User: The target is a muconolactone isomerase domain-containing protein from Bacteroidota.

Target sequence: MSEEVFDMKTQFMVEMFLPEELEMSFMRMIPAHRAYINELISSGQIISYSISFDRSKGWIIFLADNAADVLDIVQQFPIHQFITIEIHELFIHDGEAYRFPKLNFN

Starting binder: DNELYKEVEKIIEKHPDITVADGKFALMIIGYREEVYGKEKAIELLRELLEMIEEEDDEEIKKEAMNSPMYNLLKKILEELQ

Predicted structure:
């Protein structure tokens, strides 16, 4: 066993379905939820966090070893009791941050 | 009839230590209430929201919320609106 296998974490897309009504019971959790999300972004566990314009959906890209770890994190969200989710392993996650700098070619 | 939204937006711009996302969530919370109930009721509901956070029985939830940048922003917004 002399060959090293690179343990590449993969990306997972979580689609969150948010409550239609912004009841006080849900909104009171938002400050704690945002703090938790910001911690996960800072640690590199969340790559991106987006909410649709109509606020009906959210999309989170996680860097994780497997879907079970992603589910465990989502279950700790302060808002977890108000949402349902779908988890999708990503084959490709591309964006500006994943581009080589442009080289000067003639 | 988004008078409160615009006023709050100006307040948020004076506090650059807040992320853009957290500022937008604060605007979402306040702006939604203004659209539904009007300006004066939206301010009253913001006060009630902060009181619910401050009166939370679950100590860990309360700690996470009250130490958050968003809680501090919402408190500051309410203070400037009064």

Advisor: All structures and binding outcomes here come from computational prediction, not from laboratory measurement.

User: Binder I53, in helix 3, rests against target R28 and P31. Is I53M an improvement over the starting sequence?

Advisor: No, it is predicted to be on par. Methionine meets the same target residues, so either hydrophobic side chain seems to serve. I53 stays.

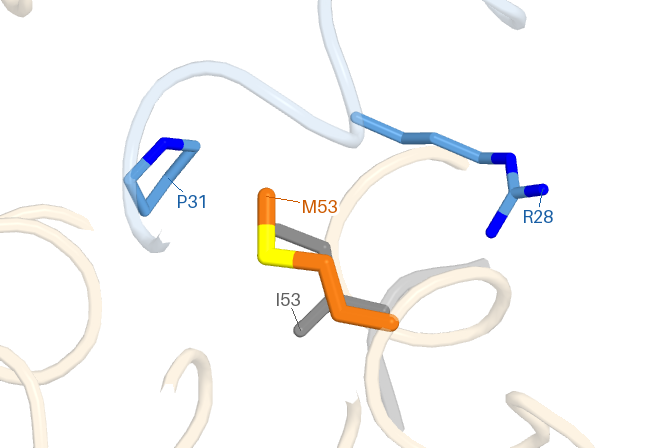
I53M beside target R28 and P31, with the old side chain gray, the new one orange and target residues blue. In every panel, a dashed line is a polar contact in that particular model; the text goes by what most predictions agree on, which may be fewer bonds.

User: Binder M70, in helix 5, contacts target I30, P31 and R34. What is the expected outcome of M70Y?

Advisor: Probably greatly diminished binding. Tyrosine keeps I30 and P31 but loses R34. Its rigid ring may be too bulky for this patch.

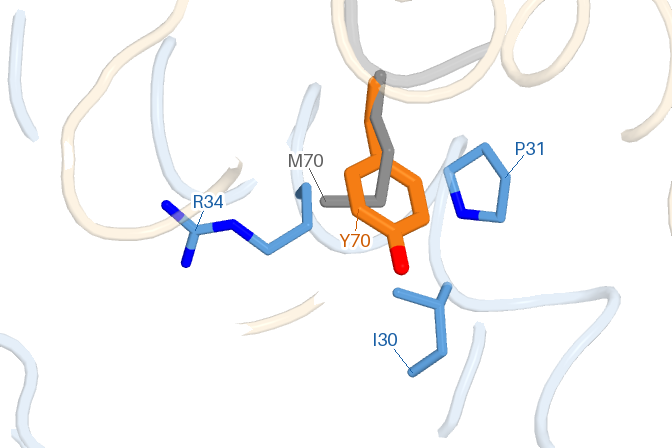
M70Y with target I30, P31 and R34.

User: Does M70L, at that same patch, favour binding or disfavour it?

Advisor: The prediction favours it. Leucine keeps I30, P31 and R34, although binder F25 loses target Y49 and I51. A compact aliphatic side chain may fit these nonpolar surfaces more snugly. This design becomes the parent sequence.

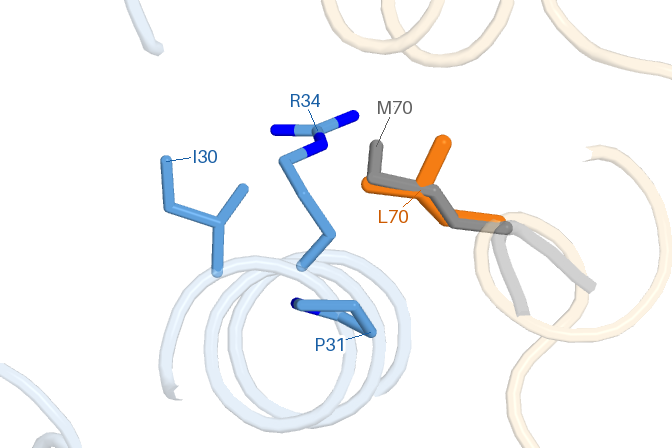
M70L with target I30, P31 and R34.

User: Binder A21, in helix 2, only grazes target R34. What's the effect of A21L?

Advisor: Negative, and strongly so in the prediction. Leucine also just brushes R34. There may be little room here, but the contacts don't explain the drop.

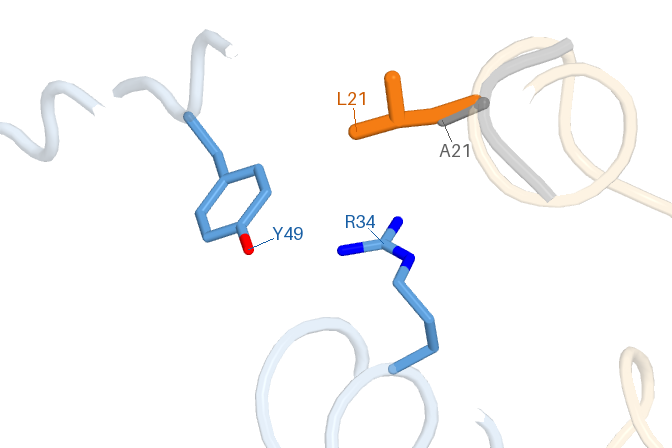
A21L with target R34 and Y49.

User: Binder M52, in helix 3, lies against target M24 and R28. I'm worried M52W might wreck binding. Should I be?

Advisor: Yes, binding is predicted to worsen. Tryptophan keeps those contacts and adds target S25, while binder Y32 loses a hydrogen bond to target E21. The large ring may fit less comfortably than flexible methionine, despite touching more.

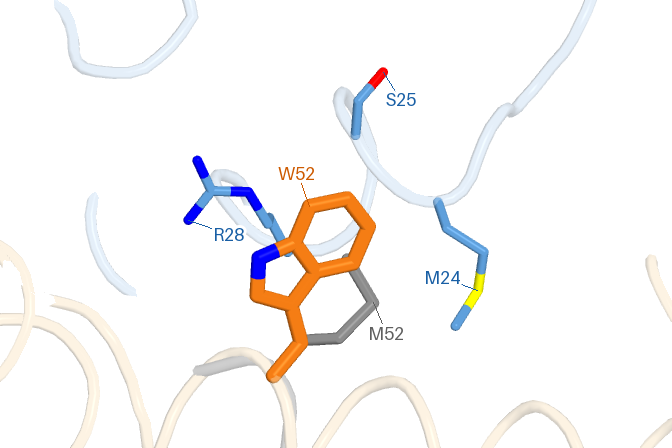
M52W with target M24, S25 and R28.

User: Binder I29, in helix 2, touches target M27. Does I29V improve on the parent sequence?

Advisor: No, it's a predicted step backward. Valine still reaches M27, but being a carbon smaller, it probably covers that hydrophobic surface less fully.

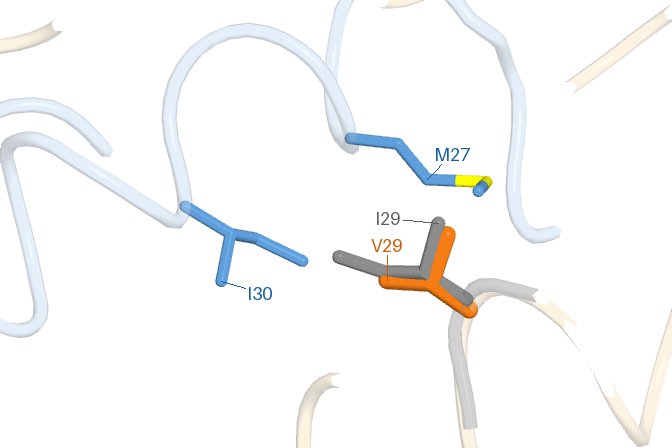
I29V with target M27 and I30.

User: Binder E56, in a loop, forms a salt bridge with target R28. What should I expect from E56D?

Advisor: Probably unchanged binding. Aspartate makes the same salt bridge, so the loop seems to accommodate a shorter acid. E56 stays.

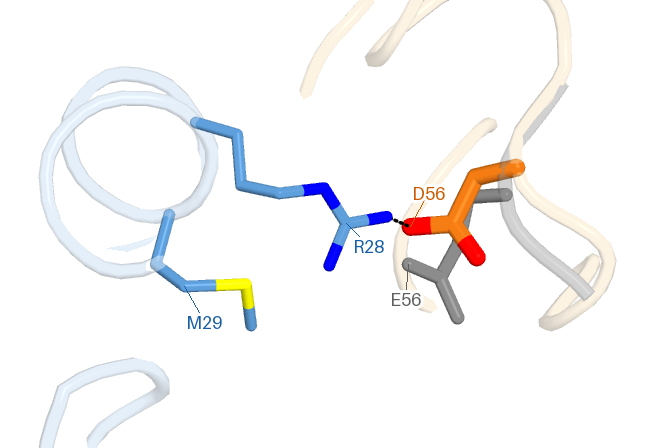
E56D with target R28 and M29.

User: Binder L70 sits against target I30, P31 and R34. Does L70D help binding or hurt it?

Advisor: It is predicted to hurt badly. Aspartate loses I30 and touches R34 without forming a salt bridge. Placing a charge against a largely nonpolar patch is probably costly.

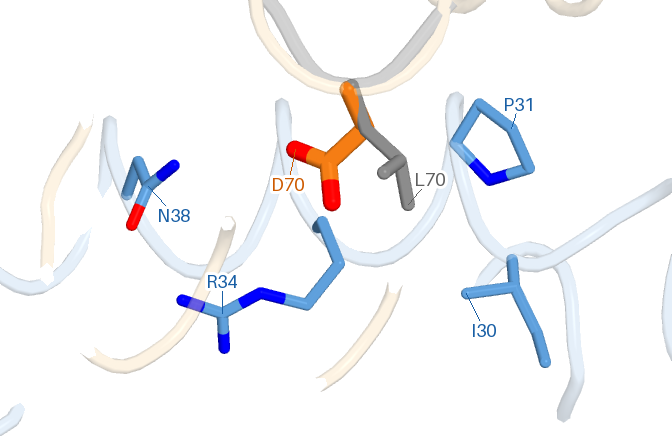
L70D with target I30, P31, R34 and N38.

User: Binder S68, in a loop, touches target P31. What does S68Y do to binding?

Advisor: Neutral, by prediction. Tyrosine trades P31 for target R34, A35 and N38. Among other shifts, binder D22 loses its hydrogen bond to N38 and binder L70 loses target I30, so gains and losses may cancel. S68 stays.

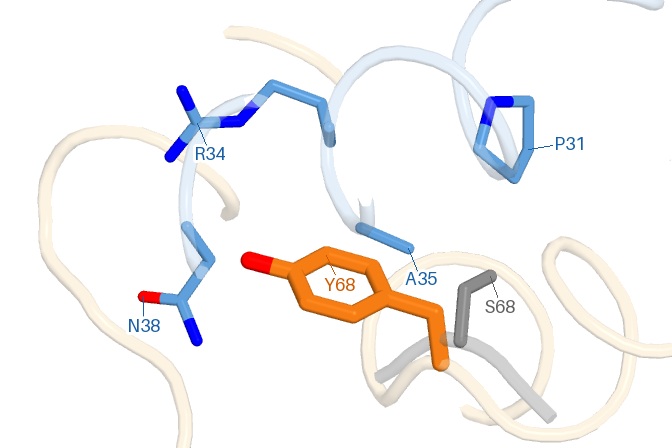
S68Y with target P31, R34, A35 and N38.

User: Binder A65, in helix 4, faces target A32. Should I worry about A65E?

Advisor: Yes, predicted binding is far worse. Glutamate keeps A32 and even forms a salt bridge with target R28, but binder E64 loses its contact with A32. The longer side chain may crowd a close approach between the helices.

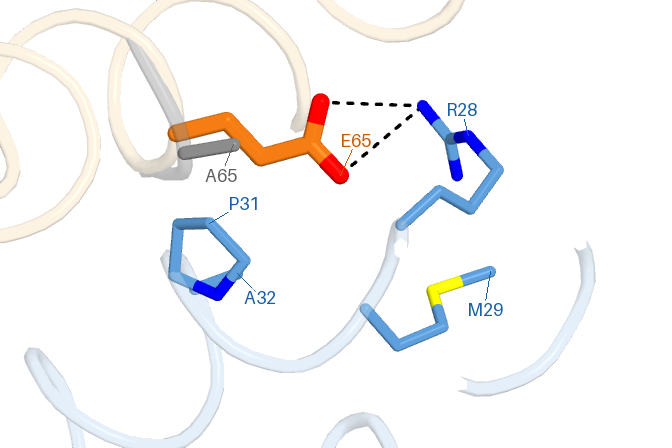
A65E with target R28, M29, P31 and A32.

User: Back at binder L70, against target I30, P31 and R34, is L70W better than the parent sequence?

Advisor: No, it's a large predicted step backward. The complex can't be modelled reliably, so there are no new contacts to interpret. Together with the tyrosine result, this suggests that big aromatic rings don't fit here.

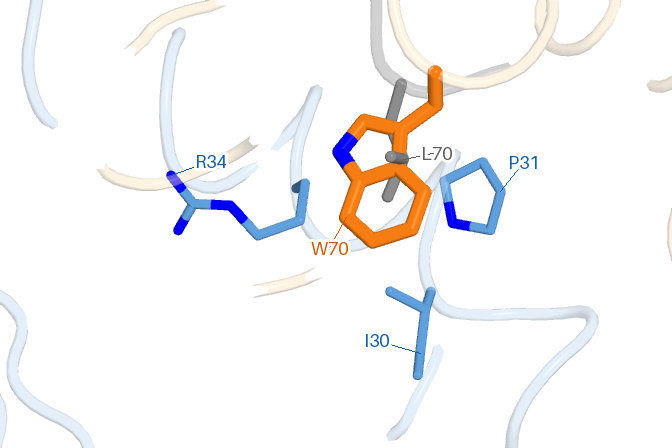
L70W with target I30, P31 and R34.

User: Binder E35, in helix 2, has no consistent contact with the target. What is the likely outcome of E35G?

Advisor: Binding is predicted to stay about the same. Glycine makes no consistent contact either. It can destabilise helices, but no cost is evident here. E35 stays.

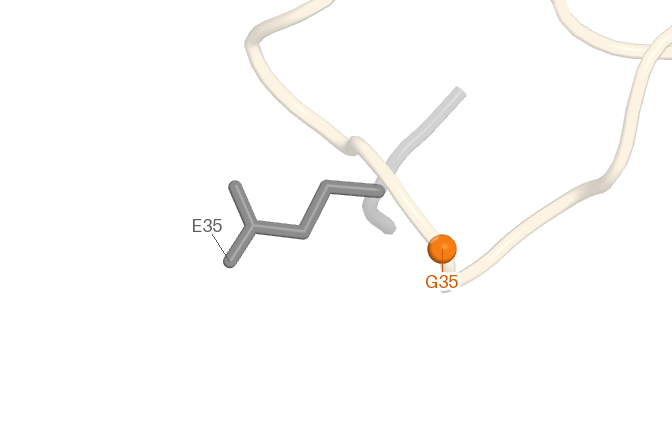
E35G, with no target residue close enough to draw.

User: Does E56F, replacing the binder's salt bridge partner for target R28, favour binding or disfavour it?

Advisor: Neither, the prediction suggests. Phenylalanine lies against target R28 and M29, so nonpolar contact may compensate for the lost charge pair. The parent sequence is unchanged.

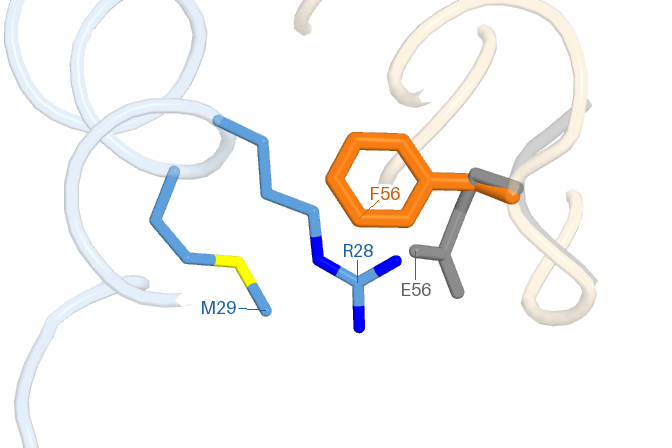
E56F with target R28 and M29.

User: Binder L49, in helix 3, nestles against target M24, M27 and R28. What's the effect of L49I?

Advisor: Negative, as modelled. Isoleucine keeps the methionines but loses R28. It is the same size as leucine but branches nearer the backbone, so shape probably matters here.

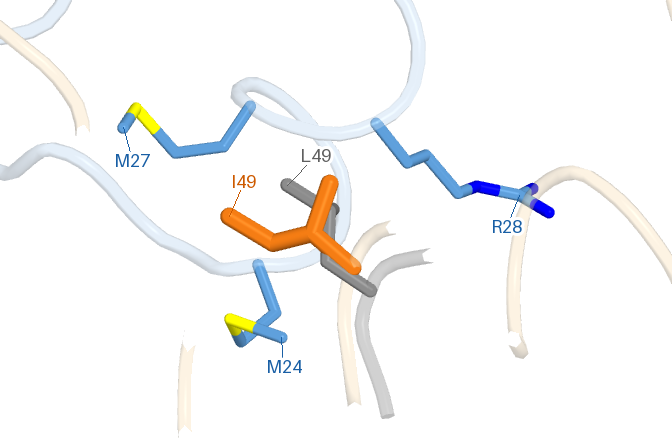
L49I with target M24, M27 and R28.

User: I'm worried about A65L, where the binder's alanine meets target A32. Should I be?

Advisor: Yes, binding is predicted to worsen sharply. Leucine still touches A32, and binder S68 gains a hydrogen bond to the backbone of target P31. Since both a charged and a hydrophobic replacement fare poorly, size is the likely problem.

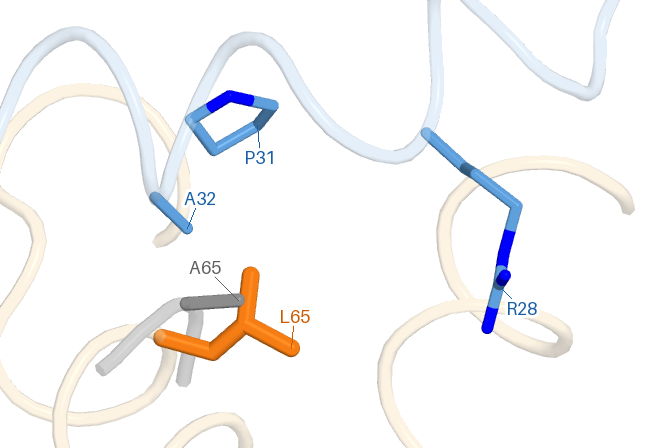
A65L with target R28, P31 and A32.

User: Binder R33, in helix 2, hydrogen bonds to the backbone of target L22 and contacts target M24 and M27. Is R33H an improvement over the parent sequence?

Advisor: Yes, a predicted improvement. Histidine keeps only M27, while binder F25 gains target Y49 and binder I29 gains target I30. A shorter, mostly uncharged side chain may let helix 2 settle better against the target. This design is the new parent sequence.

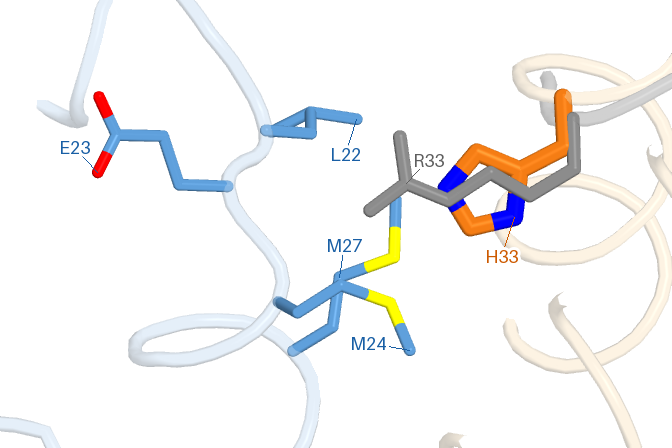
R33H with target L22, E23, M24 and M27.

User: Binder D57, in a loop, makes no lasting contact with the target. What is the expected outcome of D57E?

Advisor: Probably unchanged binding. Glutamate keeps the charge and likewise stays off the target, so there is little to alter. D57 stays.

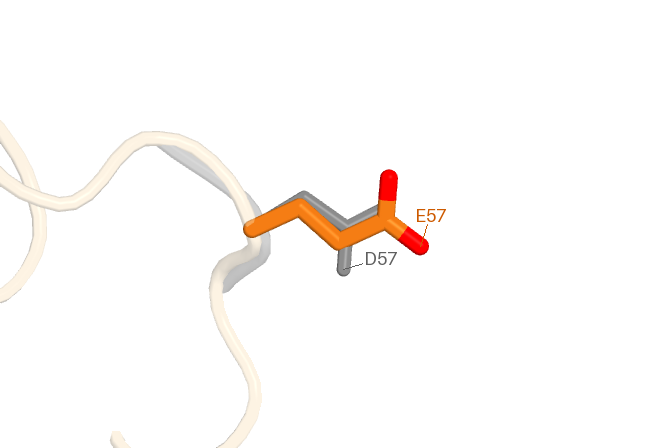
D57E, with no target residue near enough to show.

User: Binder H33 touches target M27. Is H33N favourable or unfavourable?

Advisor: Neither, in the prediction. Asparagine also touches M27. Elsewhere, the changes include binder Y32 gaining a hydrogen bond to the backbone of target L22 and binder I29 losing M27. A compact polar side chain seems sufficient, with or without a ring. H33 stays.

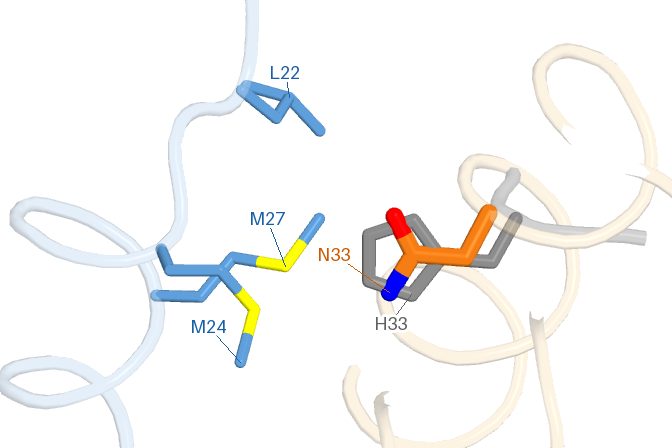
H33N with target L22, M24 and M27.

User: Which design is best overall?

Advisor: The one carrying M70L and R33H, which is predicted to bind far better than the starting sequence, with a confidently modelled interface.

Final binder: DNELYKEVEKIIEKHPDITVADGKFALMIIGYHEEVYGKEKAIELLRELLEMIEEEDDEEIKKEAMNSPLYNLLKKILEELQ

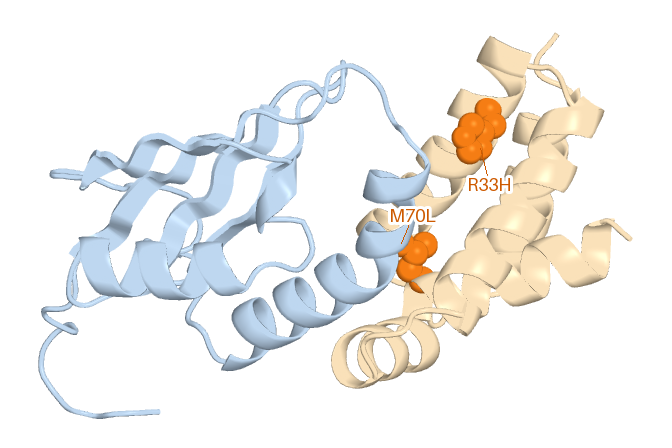
The final complex, with the target pale blue, the binder pale orange and the substituted side chains H33 and L70 as orange spheres.

User: What does this target want from a binder?

Advisor: The predictions favour closely fitted aliphatic side chains along the target's helical stretch from M24 to R34. That means leucine at binder position 70 against target I30, P31 and R34, and leucine at 49 against target M24, M27 and R28. Binder I29 covers target M27 and I30, M52 covers target M24 and R28, and position 53 takes isoleucine or methionine beside target P31.

They also favour alanine at binder positions 21 and 65, and histidine or asparagine over arginine at 33. Binder position 56 accepts an acid or phenylalanine next to target R28, and 68 accepts serine or tyrosine. Binder D22 pairs with target R34 and N38, while F25, M28, Y32 and I61 add nonpolar contact, though their importance is untested.

The predictions argue against large rings at binder positions 52 and 70, an acid at 70, and bigger side chains at 21 and 65. Even the conservative substitutions I29V and L49I are expected to cost binding, so matching the target's shape appears to matter more than adding contacts.